User: What chemical problem does a binder face on the ATP phosphoribosyltransferase regulatory subunit from Lactococcus lactis subsp. cremoris?

Advisor: The site combines a strand edge, whose backbone needs hydrogen-bond partners, with a broad hydrophobic surface bordered by charges. A binder has to cover the nonpolar part while keeping polar groups paired or in water. The structures here are computed, so every effect on binding is a prediction.

User: The target sequence is: MQQNPLEALTLKNTIVEIGSAAFFKRLCELSGGDAPLFSELLEKKSLSGMKAFVDKHEMRGAPRDLLLALMTTTDLPTMKKLVLATGDEKLSQALEMLEALNLPDKTAICQIHYDFAMVPAMGYYTGLMFQVYVEGVAQAVISGGRYDKLLKQFGKTTGSIGFCVHMDNVMKGLNND

The starting design, a 63-residue minibinder, is: QEEREREVRDPPFRLYYVVTPKEIRFLLDYDDDGENDDALFLLLLAAAIEVAVALRLRRRRRQ

The two are predicted to dock like this:
């Protein structure tokens, strides 16, 4: 049962999606070398496109099931079963990192979902990522994650973590009233 | 339209932000071997959610 009307309204209005750059990169390694097309299919959530892709690459069994499920599966236990069936340790390790966050399905102010098909907005994301959506705006208003080697050119081996407020997308929400 | 960097002084990390016409980006830069990745990610996520809520509340108040 919802605790109060304001919490219910907040839950409807804000969605957080959590993803893994490590998971995405391993999927690309397993996709048979057509990473640009594969990434496009993930971004579009194109089930028909992914079916054609797995057929073209003659994928069968557990790898095929996993790639097709990426289009629709947001449930971590279900994704773990699919990954386990493939036997791939790097995919399993990436899911373990997501599970270790111990995130609830929702809070008083947002819903929290996994997106196992999340494509890194920047090619050098190396870890966990997130995107935040608000009512009335189709694109994420905030995205964030871990960036390795952001300042490498200054002779420094570093990790960076941060988020970006996408002001163009925020302004779309304000203007749609 | 303004791009802006401001370095926070306390080692072992730097906090700064970048402003452009299309985005405001907040960065925490640290010398790291991965020991605090989960905690930092959760803190960052919580901050981002609070920003999103604040933006929504400001929109509501302006009406």
């Amino acid at each position: 049962m919802q605790q109060n009307p304001l919490e219910a309204l907040t839950l409807k209005n804000t969605i957080v999606e959590i993803g893994s750059a490590a998971f995405f990169k391993r999927l690309c390694e397993l996709s048979g070398g057509d990473a640009p097309l594969f990434s496009e299919l993930l971004e579009k959530k194109s089930l028909s496109g992914m079916k054609a892709f797995v057929d073209k690459h003659e994928m069968r069994g557990a790898p095929r099931d996993l790639l097709l499920a990426l289009m629709t599966t947001t449930d971590l236990p279900t994704m773990k079963k699919l990954v386990l069936a493939t036997g791939d340790e790097k995919l399993s390790q990436a899911l373990e990192m997501l599970e270790a966050l111990n995130l609830p399905d929702k809070t008083a102010i947002c819903q929290i979902h996994y997106d196992f098909a999340m494509v890194p907005a920047m090619g050098y994301y190396t870890g966990l990522m997130f995107q935040v959506y608000v009512e009335g705006v189709a694109q994420a208003v905030i995205s964030g994650g871990r960036y390795d080697k952001l300042l490498k050119q200054f002779g420094k081996t570093t990790g960076s973590i941060g988020f970006c407020v996408h002001m163009d997308n925020v302004m779309k929400g304000l203007n749609n009233d | 339209q303004e791009e802006r960097e401001r370095e926070v002084r306390d080692p072992p990390f730097r906090l700064y932000y970048v402003v452009t016409p299309k985005e405001i980006r907040f960065l925490l830069d640290y010398d790291d071997d991965g020991e605090n990745d989960d905690a930092l990610f959760l803190l960052l996520l919580a901050a981002a959610i609070e920003v999103a809520v604040a933006l929504r509340l400001r929109r509501r108040r302006r009406q």

How do they meet?

Advisor: The binder's third strand pairs with the target strand running from G159 to M167. Its helix lies across target L101, F130, I142 and F163, and its D32 and D37 form salt bridges with target R146.

User: Each candidate alters the parent sequence, the best binder so far. Are D32E in the loop and D37E, R56V and R59L in the helix tolerated without loss of affinity?

Advisor: Yes, and predicted affinity even improves, so all four carry forward. Both longer acids still pair with target R146, though E32 also nears the like-charged D148. The arginines give up polar bonds to target T10, G173 and D177, while V56 rests on V134 and L59 on L174. Nonpolar contact may suit this end of the helix, but no replacement is isolated.

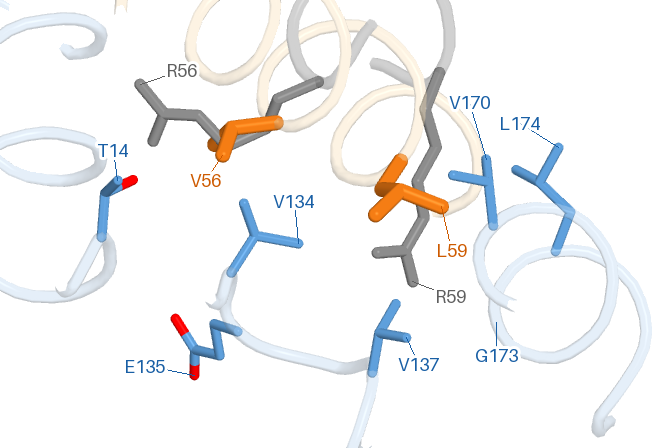
R59L and R56V near target V134 and L174, with old side chains gray, new ones orange and target residues blue. Each close-up shows one of several predicted models, with close polar atoms joined by dashes; the text follows the consensus of the predictions, so the two can differ.

User: Will F26Y, D29V and Y30W on the strand, with I49E in the helix, let the binder engage more strongly?

Advisor: No, less strongly in the prediction, and the parent stays. The binder shifts, position 29 loses its hydrogen bond to target S160, and position 30 loses one to R146. I49 sits against target V16, I109 and C110, whereas E49 makes only glancing contacts. A charge in that nonpolar patch is one plausible cost.

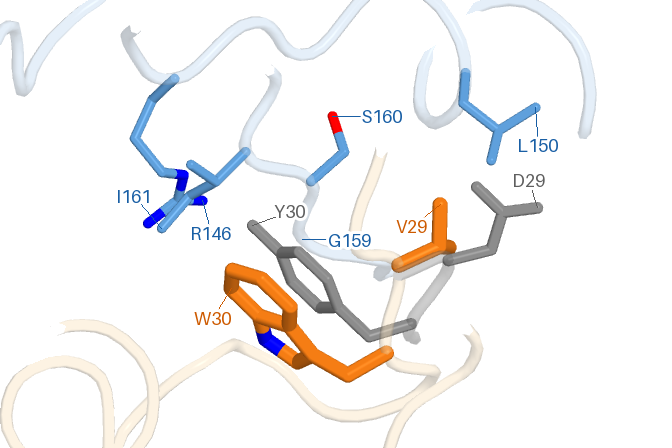
Y30W and D29V beside target R146, L150 and G159 to I161.

User: Classify the effect of Y16H, I24V and D38P on binding as increased, decreased or unchanged.

Advisor: Increased, as modeled, and all three are kept. Position 16, on the second strand, has no lasting target contact, and V24 preserves the pairing with target V165. P38 trades aspartate's contact with target L101 for M97 and A100. Proline often suits the start of a helix and removes a charge here, though the credit is shared.

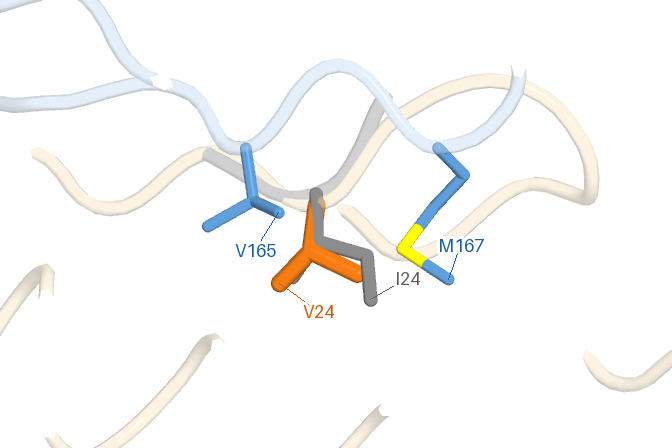
I24V next to target V165 and M167.

User: Were the binder to carry V19A, A47I and A52L, how would it fare?

Advisor: Likely on par with the parent, which remains. Position 19 lies away from the interface. In the helix, I47 leans more fully on target F163, while L52 keeps I142 but loses V165, so the changes may offset each other.

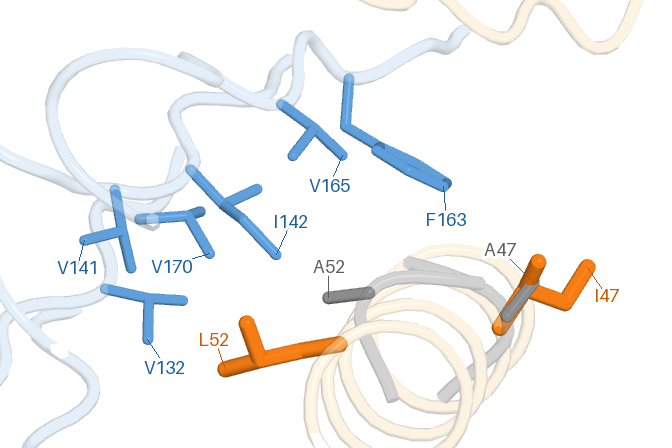
A52L and A47I near target I142, F163 and V165.

User: Are L42R and A52L, both helical, tolerated?

Advisor: Yes, with better predicted affinity, making this the parent. R42 retains leucine's contacts with target L101 and L103 and adds hydrogen bonds to the backbone of A100 and L101. Arginine offers both a nonpolar stem and a polar tip. It is the likelier contributor, since A52L brings no net gain in the previous combination.

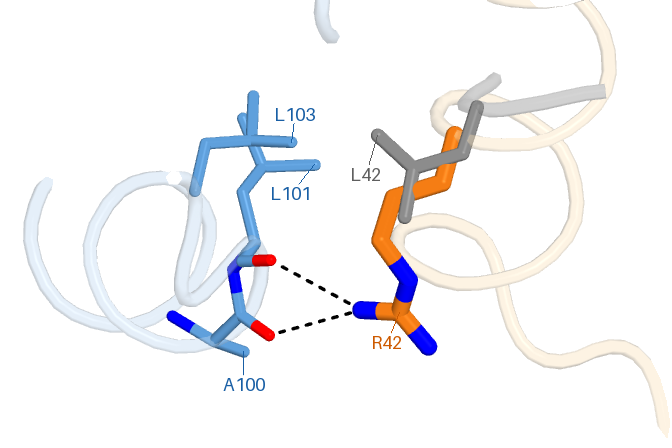
L42R against target A100, L101 and L103.

User: Will E32Q in the loop and L45S in the helix strengthen engagement?

Advisor: No, predicted binding is far weaker. Position 32 only brushes the target before and after, but S45 loses leucine's contact with target V16, keeping F130. A small polar group probably fills this hydrophobic space poorly. The salt bridge between binder E35 and target R146 also disappears.

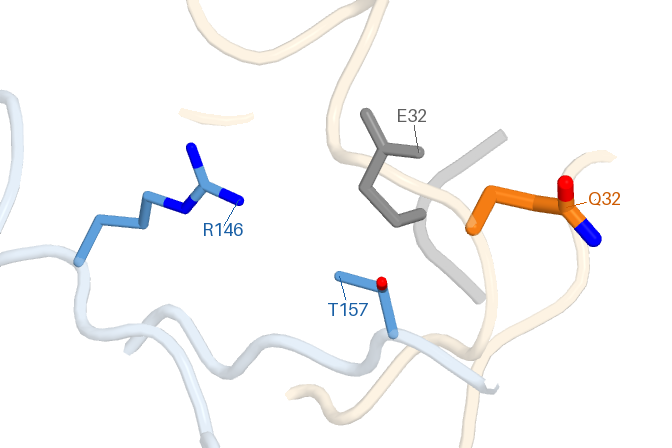
E32Q near target R146 and T157.

User: How would you classify E23I with F26L, on the pairing strand?

Advisor: Predicted binding is unchanged, and neither is adopted. I23 still lies on target C164, and L26 keeps both backbone pairing and side-chain contact with F163. Neither the charge nor the ring appears essential.

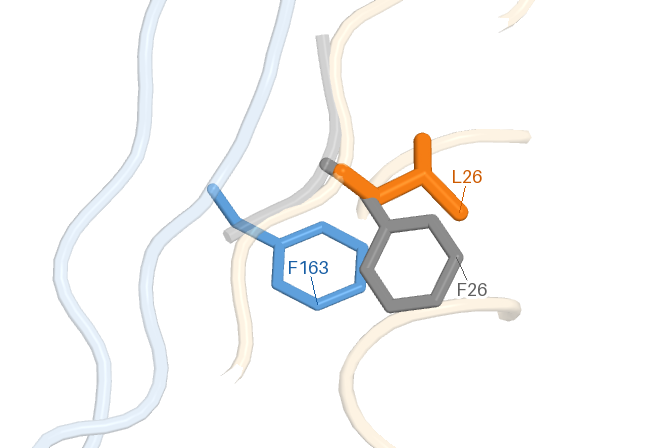
F26L beside target F163.

User: How would a candidate with F26E, F41L and V56A fare?

Advisor: Likely much worse than the parent. E26 loses hold of target F163, the binder shifts, and its backbone bonds to V165 and M167 break. In the helix, L41 loses target I18 and M129, and A56 touches L9 in place of T10, L11 and L174. Charge at 26 may disrupt the pairing, but the smaller side chains could also contribute.

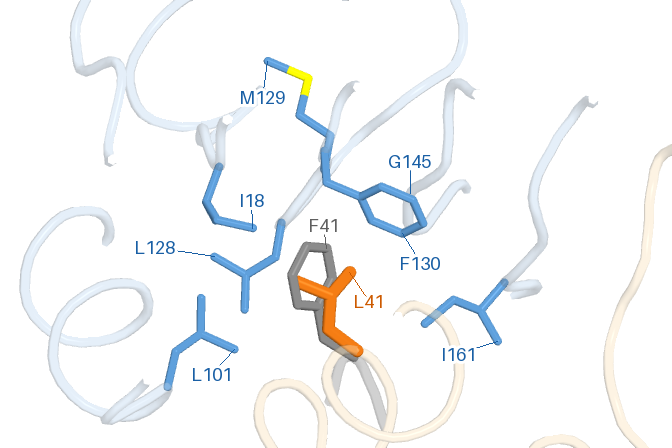
F41L among target I18, L101, L128, M129 and F130.

User: Is L40A, early in the helix, tolerated?

Advisor: No, predicted affinity falls. Both side chains merely graze target I161, so direct contact does not explain it. Binder Y30 and E35 lose their bonds to target R146, suggesting that leucine may support the neighboring loop.

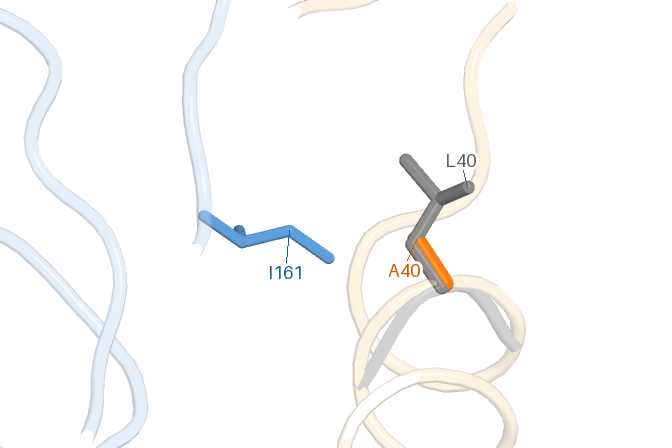
L40A near target I161.

User: Will A48R, in mid-helix, let the binder engage more strongly?

Advisor: No, far less strongly by prediction, and no reliable bound arrangement emerges. A48 nestles among target F130, I142 and F163, where a long, charged side chain presumably has no room.

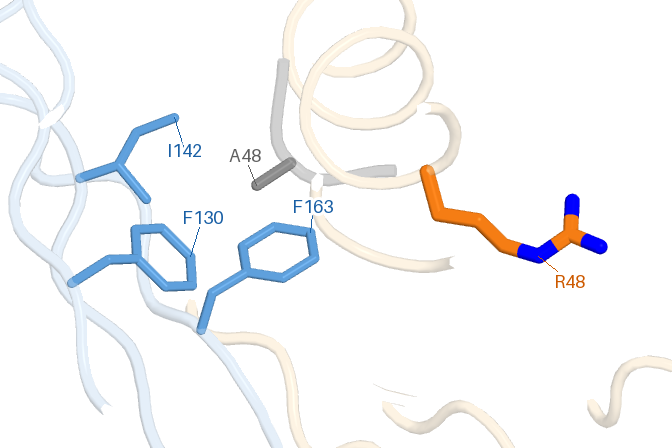
A48R laid onto the parent's bound structure, beside target F130, I142 and F163.

User: Does L28K on the strand increase binding, decrease it or leave it unchanged?

Advisor: It decreases predicted binding. Lysine keeps both the backbone bond and the contact with target I161, but probably suits that nonpolar neighbor less well. Binder V24 and L55 also lose side-chain contact with target V165.

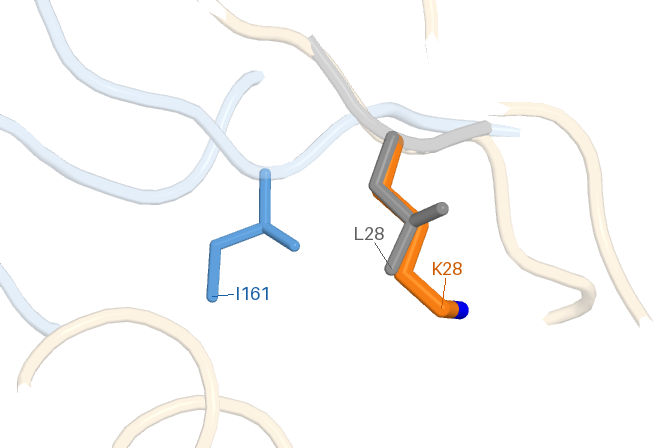
L28K against target I161.

User: How would the binder fare with E23A?

Advisor: Likely worse than the parent. Glutamate lies against target C164, which alanine scarcely reaches. Since isoleucine is accommodated alongside F26L, this strand position seems to need bulk more than charge.

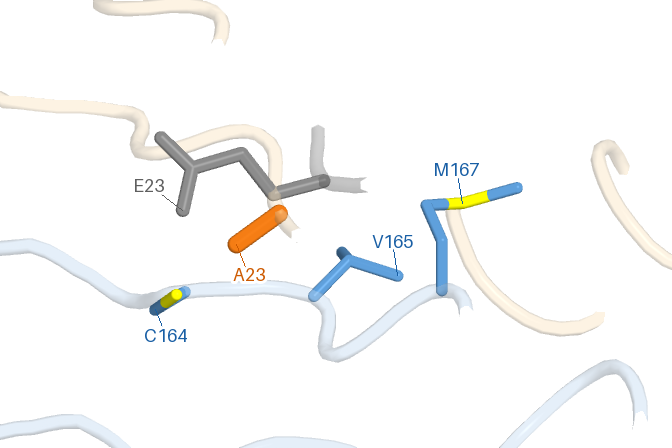
E23A near target C164, V165 and M167.

User: Are V24Y, A47W, A48G and V51W tolerated together?

Advisor: No, modeled affinity drops. The side chain at 24 moves from target V165 to M167. In the helix, W47 settles on target F163, W51 leaves it for V165, and G48 loses alanine's snug fit against F130, I142 and F163. The large rings may keep the helix from seating closely.

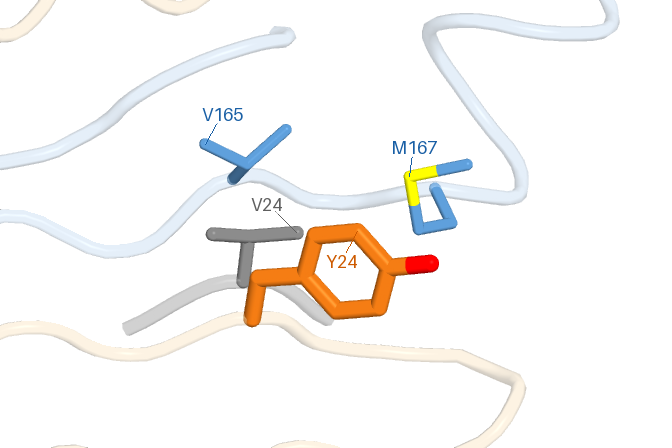
V24Y beside target V165 and M167.

User: Will L44A in the helix make engagement stronger?

Advisor: No, it is predicted to be about as strong, and the parent stays. Leucine touches target F130, I161, G162 and F163, and alanine only I161. New contacts from binder A47, L52 and L55 may compensate. E35 loses its salt bridge here too, so that loss alone need not be costly.

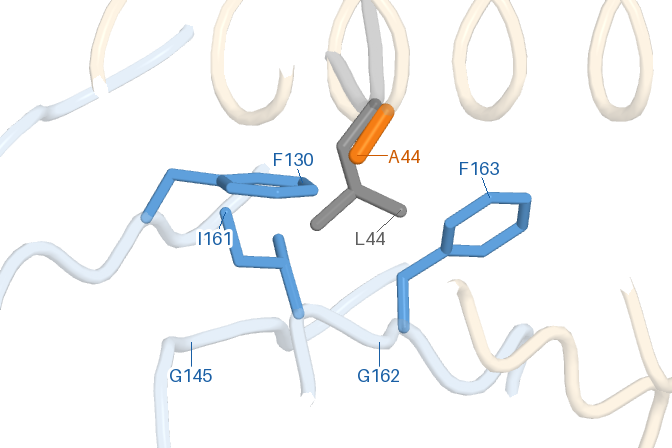
L44A near target F130 and I161 to F163.

User: Classify D29V on its own.

Advisor: Predicted binding increases, and V29 joins the parent. Aspartate touches target L151 and hydrogen-bonds to S160, while valine rests on L150, and binder E32 gains a backbone bond to target T157. Valine favors strands and plausibly suits the leucine neighbor. The earlier setback involving D29V may therefore come from its companion replacements.

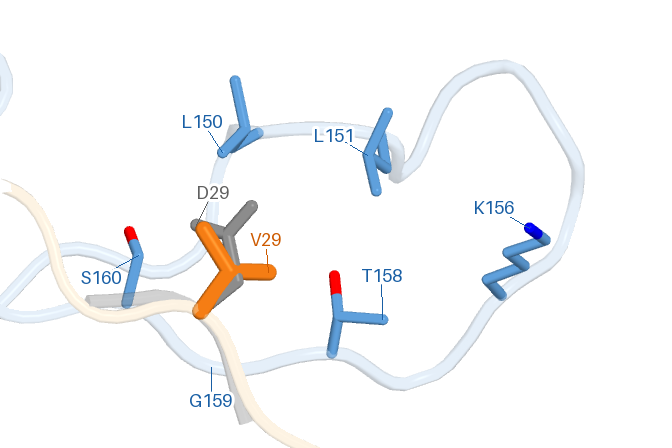
D29V near target L150, L151 and S160.

User: How would L40A with L55A fare?

Advisor: Likely worse than the parent. A40 still just skims target I161, and position 55, late in the helix, swaps target V165 for M167. L40A is already unfavorable alone, so the effect of L55A is unclear.

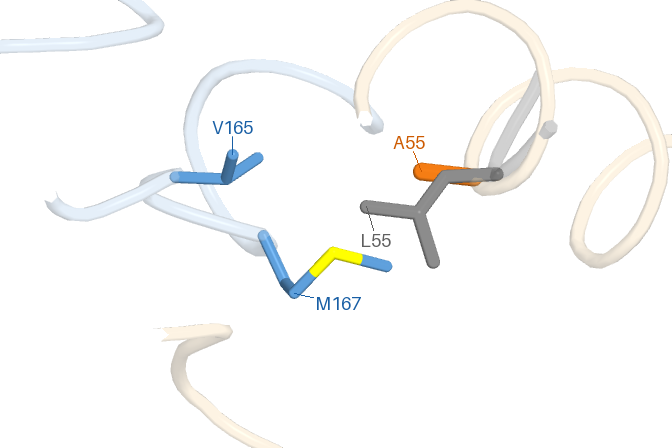
L55A near target V165 and M167.

User: Is L40A tolerated with I49E?

Advisor: No, the predicted loss is large. Position 40 remains marginal to the interface. E49 hydrogen-bonds to target T107 and the I109 backbone but gives up isoleucine's contact with V132. Those bonds probably fail to repay burying a charge.

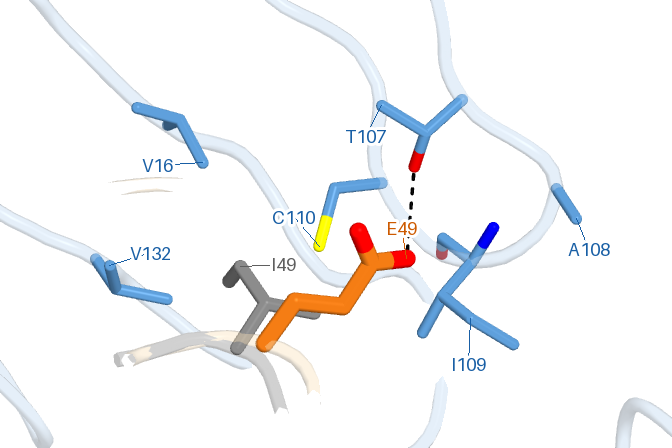
I49E among target T107, I109 and V132.

User: Will R25N on the strand, with I49E, strengthen engagement?

Advisor: No, it weakens in the model. N25 keeps arginine's contact with target C164. E49 again bonds to T107 and loses V132, and binder L45 and L52 slip off target V16 and I142. Glutamate at 49 is a recurring suspect, though it never appears alone.

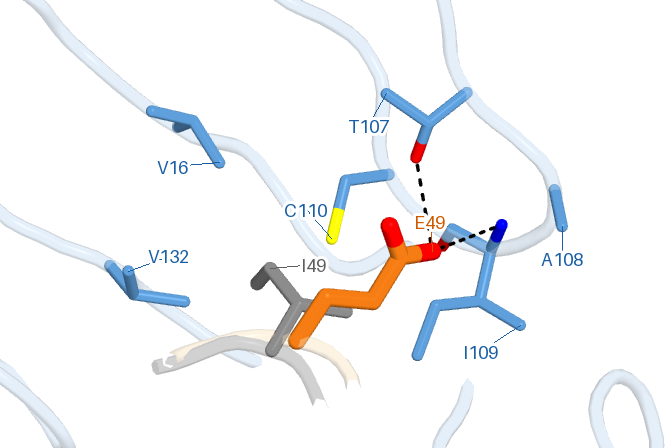
I49E beside target T107, I109, C110 and V132.

User: Classify E23A, V24M, E37D and L55A together.

Advisor: Predicted binding decreases. A23 hardly reaches target C164, and the side chains at 24 and 55 move from V165 to M167. E37 touches target M97, bonds to the L128 backbone and pairs with R146, whereas D37 holds no steady contact. Glutamate's reach probably matters, although E23A is unfavorable by itself.

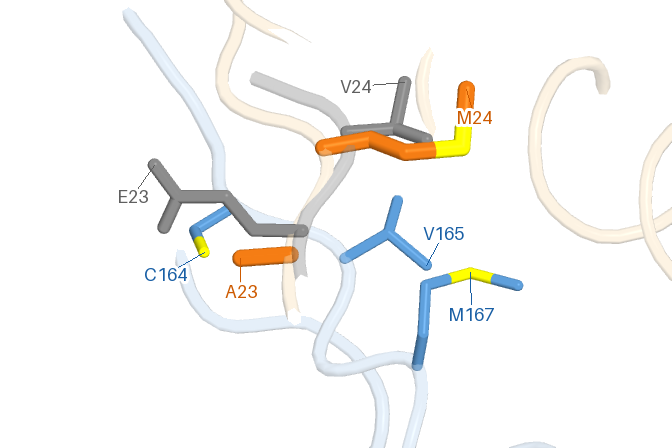
V24M and E23A near target C164, V165 and M167.

User: Which design is best overall?

Advisor: The parent established by D29V, which also carries Y16H, I24V, D32E, D37E, P at 38 from D38P, L42R, A52L, R56V and R59L. It is predicted to bind far better than the starting design, through a confidently modeled interface.

Its sequence is: QEEREREVRDPPFRLHYVVTPKEVRFLLVYDEDGENEPALFRLLLAAAIEVLVALVLRLRRRQ

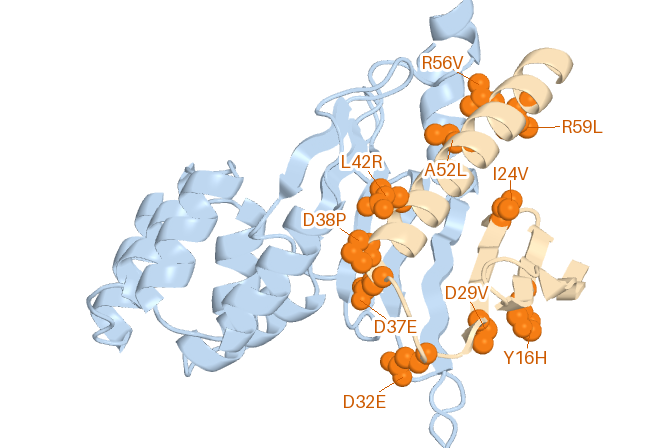
The whole final complex, with the target pale blue, the binder pale orange and side chains that differ from the start as orange spheres.

User: What does this target want from a binder?

Advisor: The predictions favor a strand that pairs through binder positions 22, 24, 26, 28 and 30, with nonpolar side chains at 24, 26, 28 and 29 and more bulk than alanine at 23. On the helix, they favor alanine at 48 and hydrophobic F41, L45 and I49 over the target's nonpolar face. L40 is worth keeping despite its slight contact, whereas position 44 can shrink.

Around that core, the favored combinations place glutamates at 32 and 37 near target R146, proline at 38, arginine at 42 against the target backbone, and nonpolar residues at 56 and 59 by target L174. The predictions argue against charge at 28 or 48 and, less directly, against acids at 26 or 49, serine at 45 and crowding the helix face with large rings.